Side-chain changes in a minibinder against a DUF7742 protein

The target was the DUF7742 domain-containing protein from Yoonia maritima.

Target sequence: MRPVQLADLEVAVWVLLAVPVPARHQMVIQLYQEASIAEQYRKTTGKLHPLYGNGTLMSAAQKHAMMPRNAFCDPDYLRCMAILATELSVDRDR

Starting minibinder sequence: MSRRLEDALREFGEAIEYYLYYYYYYNNDDDDDDDDDEELEAAQRRARSALERFLREYNRAIA

Modelled complex:
Amino acid sequence: MRPVQLADLEVAVWVLLAVPVPARHQMVIQLYQEASIAEQYRKTTGKLHPLYGNGTLMSAAQKHAMMPRNAFCDPDYLRCMAILATELSVDRDR
Amino acid sequence: MSRRLEDALREFGEAIEYYLYYYYYYNNDDDDDDDDDEELEAAQRRARSALERFLREYNRAIA
Repeated sequence: MRPVQLADLEVAVWVLLAVPVPARHQMVIQLYQEASIAEQYRKTTGKLHPLYGNGTLMSAAQKHAMMPRNAFCDPDYLRCMAILATELSVDRDR
Repeated sequence: MSRRLEDALREFGEAIEYYLYYYYYYNNDDDDDDDDDEELEAAQRRARSALERFLREYNRAIA
């Protein structure tokens, strides 16, 4: 997937907030896979992926139902952000 | 995982725990609102800064 910006994570958190707590970890894995597929598709075809977007996490996340919330002050928001950050580091650990 | 990336993730996690501690502490305290707001705002800023640093280290690692 394309390099991850703070705005990408914020949109991804909105997707997680719309998903039941037990399913959030799997949704993170799914979002990262979708963004990675779209990036590879763009690298090989030069085109946007019709389902997963342009290879960014934000474009993949925007294909899902979202519950927008704009506050680092909310515990649930922060817990979702922690899941996202932790899973990024796991993919890099070899 | 690089040492810098590991450190950045740990600091983000610590910043979250610090924020959550004060979030629940101040919700159970009828004390001065100005001090409560300032401490929570500082904890929030710490968490955001730690996240931003984590992202910089992550993006450097995948470059």

Every structure and outcome described here was computed, and none was measured in the lab.

The first design changed tyrosine 24 to glutamine, in the binder's first helix, and binding was expected to stay level with the starting sequence. Tyr24 had only grazed the target's Pro75 and Arg79, and the glutamine found no lasting contact. Elsewhere, the binder's Met1 stopped resting against the target's Asp93. The ring seemed to contribute little at this stage, and the starting sequence remained the running best.

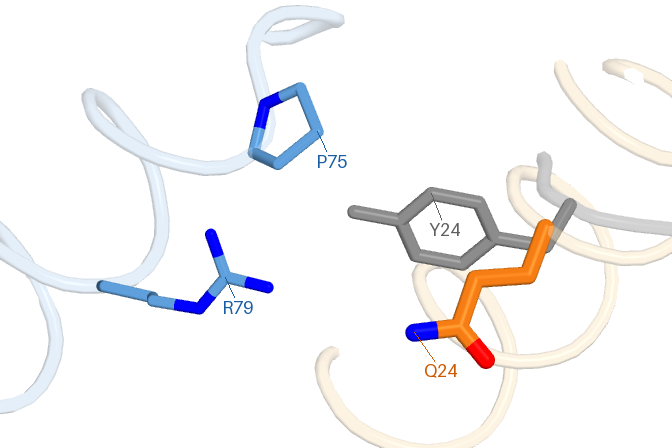
Tyrosine 24 to glutamine, with the old side chain in gray, the new one in orange, and the target's Pro75 and Arg79 in blue. These views use one predicted model apiece and draw its polar contacts as dashes; the text goes by what most predictions agree on, which may be fewer bonds.

Changing phenylalanine 12 to tyrosine, also in the first helix, decreased the predicted affinity. Phe12 had sat against the target's Met81 and Ala85, and with tyrosine there the binder could not be placed with confidence. The two side chains differ only by a hydroxyl, so I suspect this nonpolar patch offered that group neither room nor a hydrogen-bond partner. Phe12 stayed.

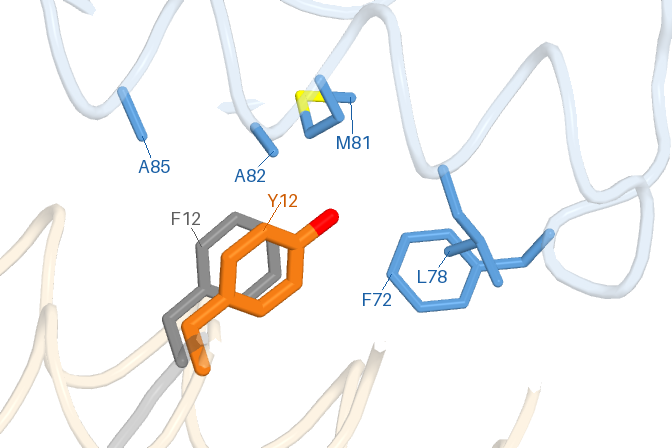
Phenylalanine 12 to tyrosine, with the target's Phe72, Leu78, Met81, Ala82 and Ala85.

Swapping arginine 48 to valine and glutamate 52 to isoleucine, both in the second helix, gave what was predicted to be a weaker binder. Arg48 had formed a salt bridge with the target's Glu10 and leaned on its Phe72, and valine kept only the Phe72 contact. Glu52 had just brushed the target's Leu6, while isoleucine made no steady contact. The binder's Ala47 also came off the target's Phe72, and the binder's Met1 off Asp93. The loss could not be assigned to either change alone, and neither was kept.

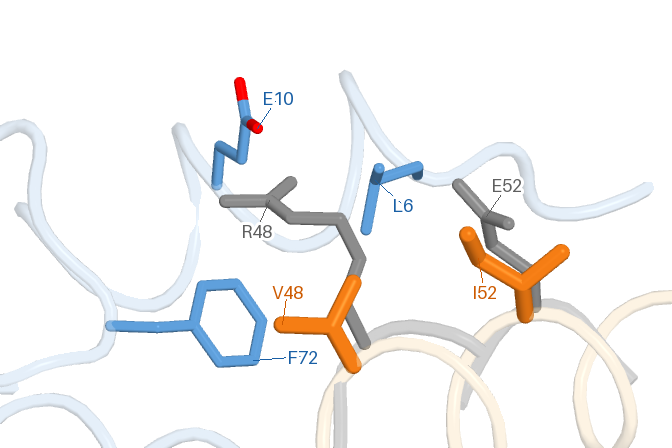
Arginine 48 to valine and glutamate 52 to isoleucine, with the target's Leu6, Glu10 and Phe72.

Alanine 61 to leucine, near the end of the second helix, left the binder holding on about as tightly in the prediction. Alanine had scarcely reached the target's Arg92, whereas the longer leucine lay against it, and the binder's Leu5 picked up the target's Ser89. Extra contact at the rim of the interface apparently counted for little, and the running best was unchanged.

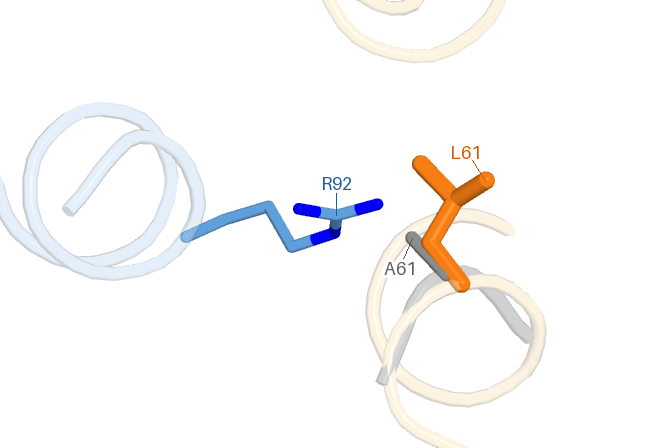
Alanine 61 to leucine, with the target's Arg92.

Phenylalanine 54 to tyrosine, in the second helix, was expected to leave affinity essentially intact. Phe54 had nestled against the target's Ala85, Leu88 and Ser89. Tyrosine kept the packing with Ala85 and hydrogen-bonded to the backbone of Ala85 and Ser89, but gave up Leu88. The binder's Met1 and Leu55 also lost their packing against the target's Asp93 and Val4, respectively. The polar gains may have roughly balanced the lost packing, and the change was not adopted.

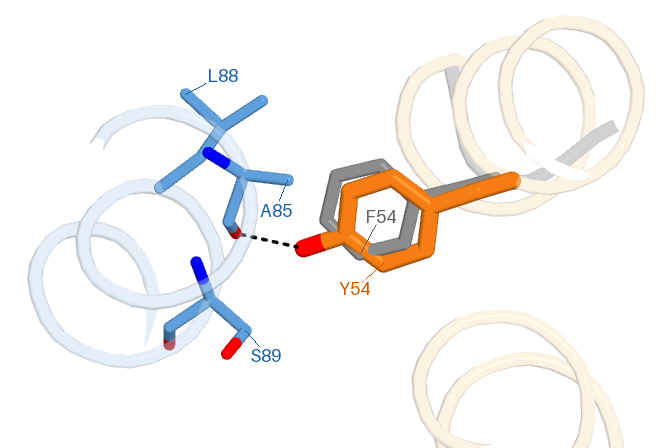
Phenylalanine 54 to tyrosine, with the target's Ala85, Leu88 and Ser89.

Against the running best, tyrosine 58 to isoleucine, a turn farther along the second helix, was predicted to bind far more weakly. Tyr58 had spanned the target's Val4, Leu88 and Arg92, joining its N-terminal loop to its C-terminal helix. The isoleucine design gave no reliable arrangement of the complex. A shorter, beta-branched side chain probably could not bridge that gap as a flat ring did, and the change was discarded.

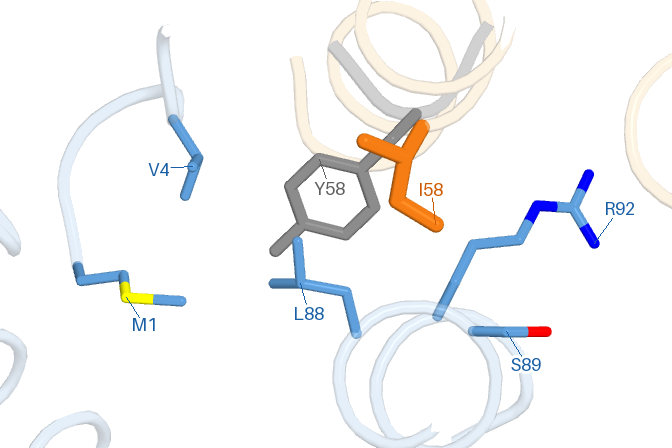
Tyrosine 58 to isoleucine, with the target's Met1, Val4, Leu88, Ser89 and Arg92.

With tyrosine 23 changed to tryptophan, late in the first helix, binding was expected to increase. Tyr23 had rested on the target's Pro75, and tryptophan kept that contact while extending to the neighboring Asp74. Aromatic faces pair well with proline rings, and the broader indole plausibly covered more of this surface. The design became the running best, and Trp23 was carried forward.

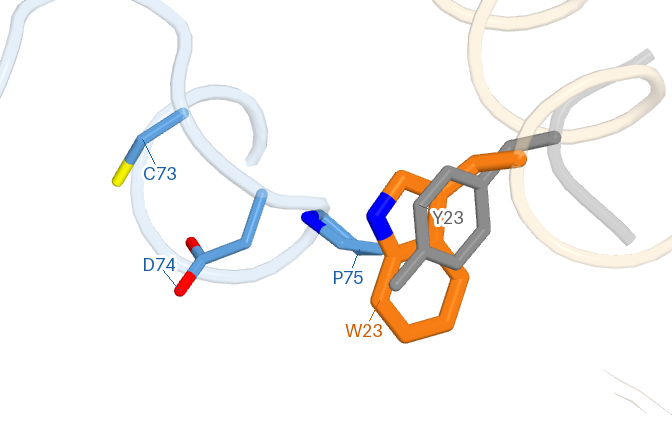
Tyrosine 23 to tryptophan, with the target's Cys73, Asp74 and Pro75.

Changing leucine 5 to tryptophan in the first helix, together with phenylalanine 54 to threonine in the second, sharply decreased the computed affinity. Leu5 had made only glancing contact with the target's Arg92, while Phe54 had covered its Ala85, Leu88 and Ser89. No trustworthy binding mode emerged. Threonine may have left a hollow, or tryptophan may have crowded the edge, but this design could not separate the two. Both changes were dropped.

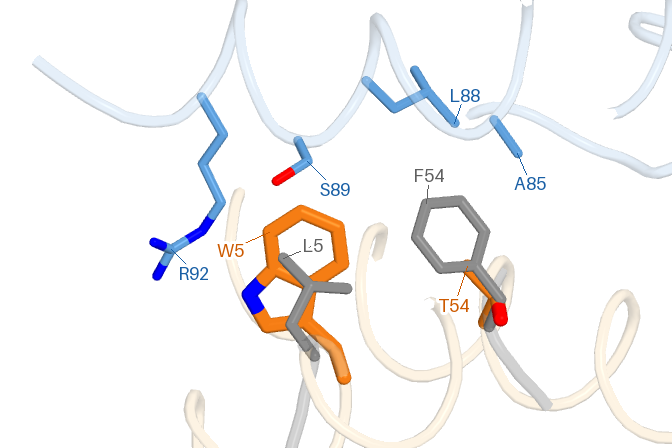
Leucine 5 to tryptophan and phenylalanine 54 to threonine, with the target's Ala85, Leu88, Ser89 and Arg92.

Swapping arginine 48 to lysine, in the second helix, was predicted to give about as good a binder. Lysine still lay against the target's Phe72 but did not reproduce the salt bridge to its Glu10, and the binder's Tyr19 lost a hydrogen bond to the Phe72 backbone. This suggested that the salt bridge was dispensable, at least with a long, flexible, positive side chain in place. The running best kept Arg48.

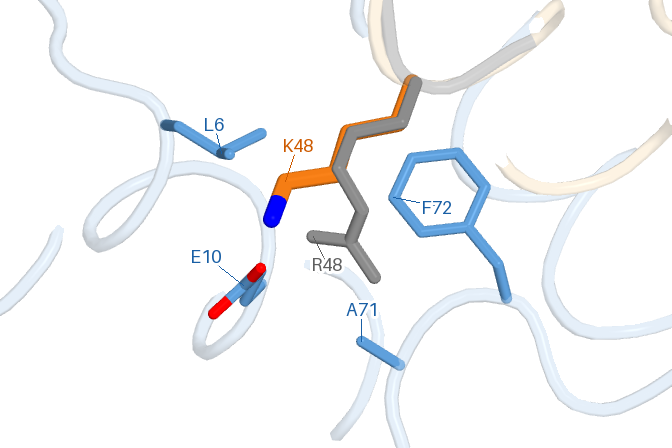
Arginine 48 to lysine, with the target's Leu6, Glu10, Ala71 and Phe72.

Leucine 51 to glutamine, in the middle of the second helix, left the modelled binding far weaker. In the running best, Leu51 was tucked among the target's Leu6, Leu9 and Met81, and with glutamine the binder had no convincing position on the target. Burying an amide among such greasy side chains means shedding water without replacing its hydrogen bonds, which likely contributed. Leu51 was retained.

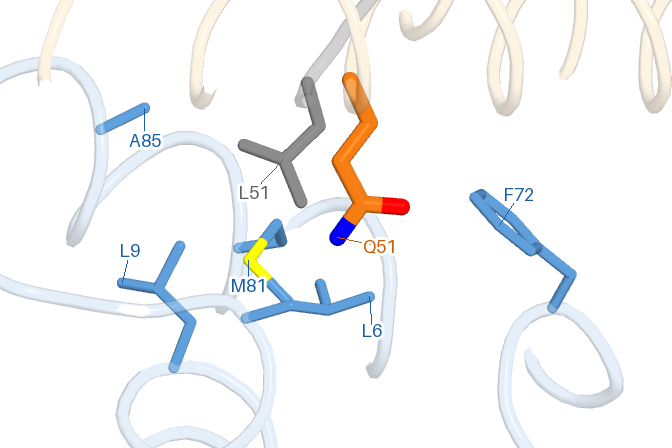
Leucine 51 to glutamine, with the target's Leu6, Leu9, Phe72, Met81 and Ala85.

Leucine 51 to methionine, combined with glutamate 52 to glutamine next door, was expected to lower affinity greatly. Leu51 had filled the same hydrophobic pocket and Glu52 had lain against the target's Leu6, but the new complex was too uncertain to read contacts from. Methionine is nonpolar, so the pocket may need leucine's branched shape as well as its greasiness, although the change at position 52 could also have been responsible. Neither went forward.

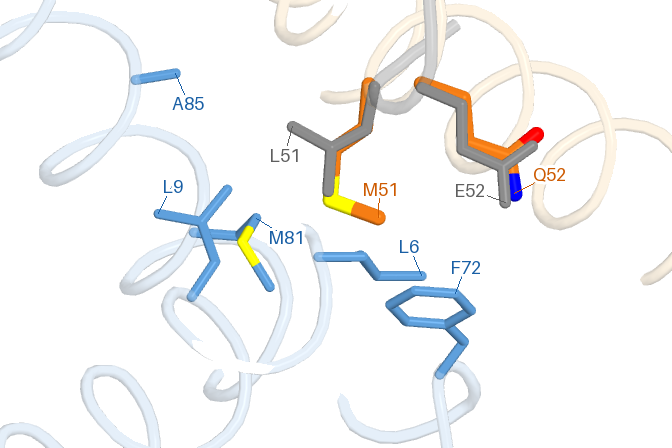
Leucine 51 to methionine and glutamate 52 to glutamine, with the target's Leu6, Leu9, Phe72, Met81 and Ala85.

Compared with the running best, arginine 48 to tyrosine was computed to bind more weakly. The ring settled against the target's Leu6, giving up both Glu10 and Phe72. The binder's Ala47 lost its packing with that phenylalanine, its Gln44 lost a hydrogen bond to the same residue's backbone, and its Tyr24 lost one to the target's Arg79. Since lysine had shed the salt bridge without apparent cost, the loosening around Phe72 seemed the likelier cause. Arg48 stayed.

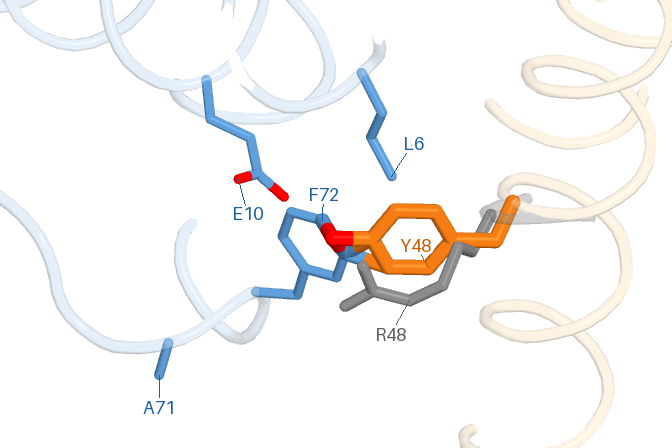
Arginine 48 to tyrosine, with the target's Leu6, Glu10, Ala71 and Phe72.

With phenylalanine 12 changed to glutamate, in the first helix, binding was expected to fall far below that of the running best. Where the ring had covered the target's Met81 and Ala85, there was now a carboxylate, and no dependable complex was found. Burying a charge is costlier than burying a hydroxyl, so this result and the earlier tyrosine both pointed to a strictly nonpolar site. The change was rejected.

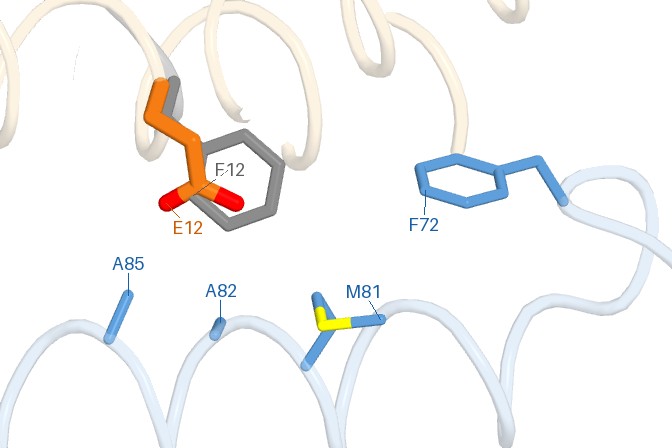
Phenylalanine 12 to glutamate, with the target's Phe72, Met81, Ala82 and Ala85.

In the second helix, changing phenylalanine 54 to asparagine decreased the predicted affinity. Asparagine hydrogen-bonded to the target's Ser89 but lost the ring's packing against Ala85, Leu88 and Ser89. The binder's Leu5 and Tyr19 gained contact with the target's Ser89 and Cys73, respectively. Meanwhile, the binder's Tyr19 and Gln44 lost hydrogen bonds to the target's Phe72 backbone, and the binder's Tyr24 came off Pro75. A hydrogen bond apparently could not make up for the missing ring, and the running best stood.

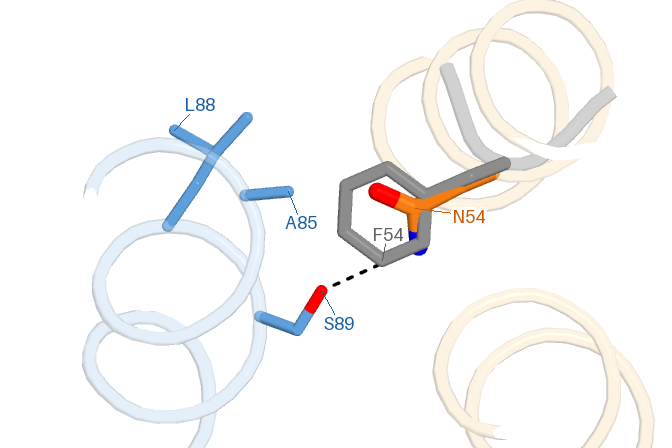
Phenylalanine 54 to asparagine, with the target's Ala85, Leu88 and Ser89.

Swapping phenylalanine 54 to tryptophan was predicted to give a stronger binder. The indole kept the target's Ala85 and Leu88, reached its Leu9, and hydrogen-bonded to its Ser89. The binder's Tyr58 gained the target's Met1 and Ser89, and the binder's Tyr19 gained packing with Cys73. On the other side of the ledger, the binder's Tyr19 and Gln44 lost hydrogen bonds to the target's Phe72 backbone, and the binder's Arg48 lost its salt bridge. Tryptophan seemed to supply the polar contact while extending the packing, which neither tyrosine nor asparagine had done. Trp54 joined Trp23 in the running best.

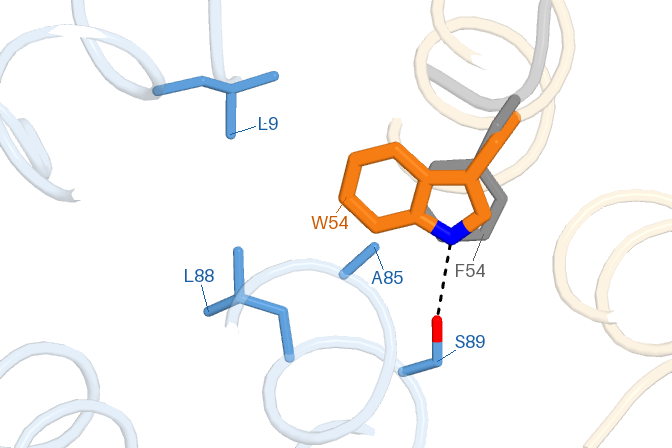
Phenylalanine 54 to tryptophan, with the target's Leu9, Ala85, Leu88 and Ser89.

Glycine 13 to leucine in the first helix, with tyrosine 58 to phenylalanine in the second, tightened the modelled binding. Gly13 had made no stable contact, whereas leucine reached the target's Ala82. Phe58 kept the tyrosine's contacts with the target's Met1, Val4, Leu88 and Ser89 and added Arg92. Leucine may have filled a gap and steadied the helix, and position 58 seemed to manage without its hydroxyl, but neither change was tested alone. Both were kept.

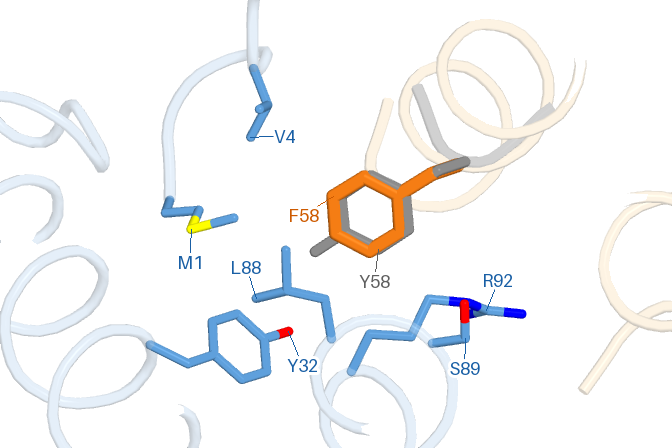
Tyrosine 58 to phenylalanine, with the target's Met1, Val4, Tyr32, Leu88, Ser89 and Arg92.

That design, carrying Leu13, Trp23, Trp54 and Phe58, was the best overall. It was predicted to bind far better than the starting sequence, and its interface was modelled with confidence.

Final minibinder sequence: MSRRLEDALREFLEAIEYYLYYWYYYNNDDDDDDDDDEELEAAQRRARSALERWLREFNRAIA

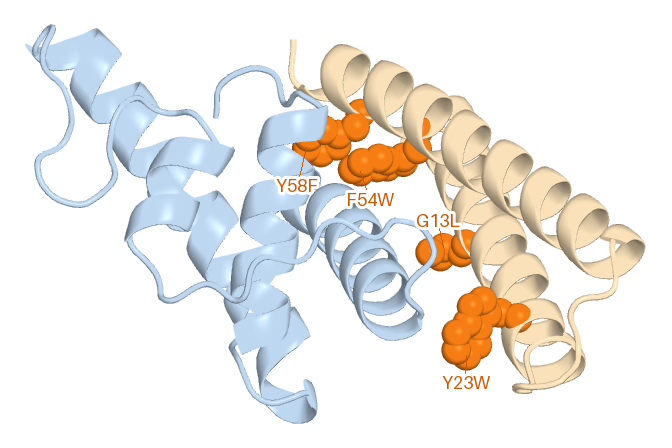
The whole final complex, with the target in pale blue, the binder in pale orange, and the side chains that differ from the start as orange spheres.

Taken together, the predictions favored a binder whose two helices present a closely fitted hydrophobic face. At its center they preferred phenylalanine at position 12, against the target's Met81 and Ala85, and leucine at 51, against the target's Leu6, Phe72 and Met81. Position 54 did best with tryptophan, which combined broad packing with a hydrogen bond to the target's Ser89, and position 58 favored an aromatic ring between the target's Val4 and Leu88.

Around that core, the predictions favored tryptophan at 23 over the target's Pro75, and arginine or lysine at 48 along its Phe72, with no evident need for the salt bridge. Leucine at 13, against the target's Ala82, belonged to a favorable pair of changes, while the substitutions at 24 and 61 made little difference. The predictions argued against a hydroxyl or a charge at 12, an amide at 51, tyrosine at 48, a small polar side chain at 54, and isoleucine in place of the ring at 58. Valine at 48 and methionine at 51 also deserve caution, though each was tried only alongside a change at 52.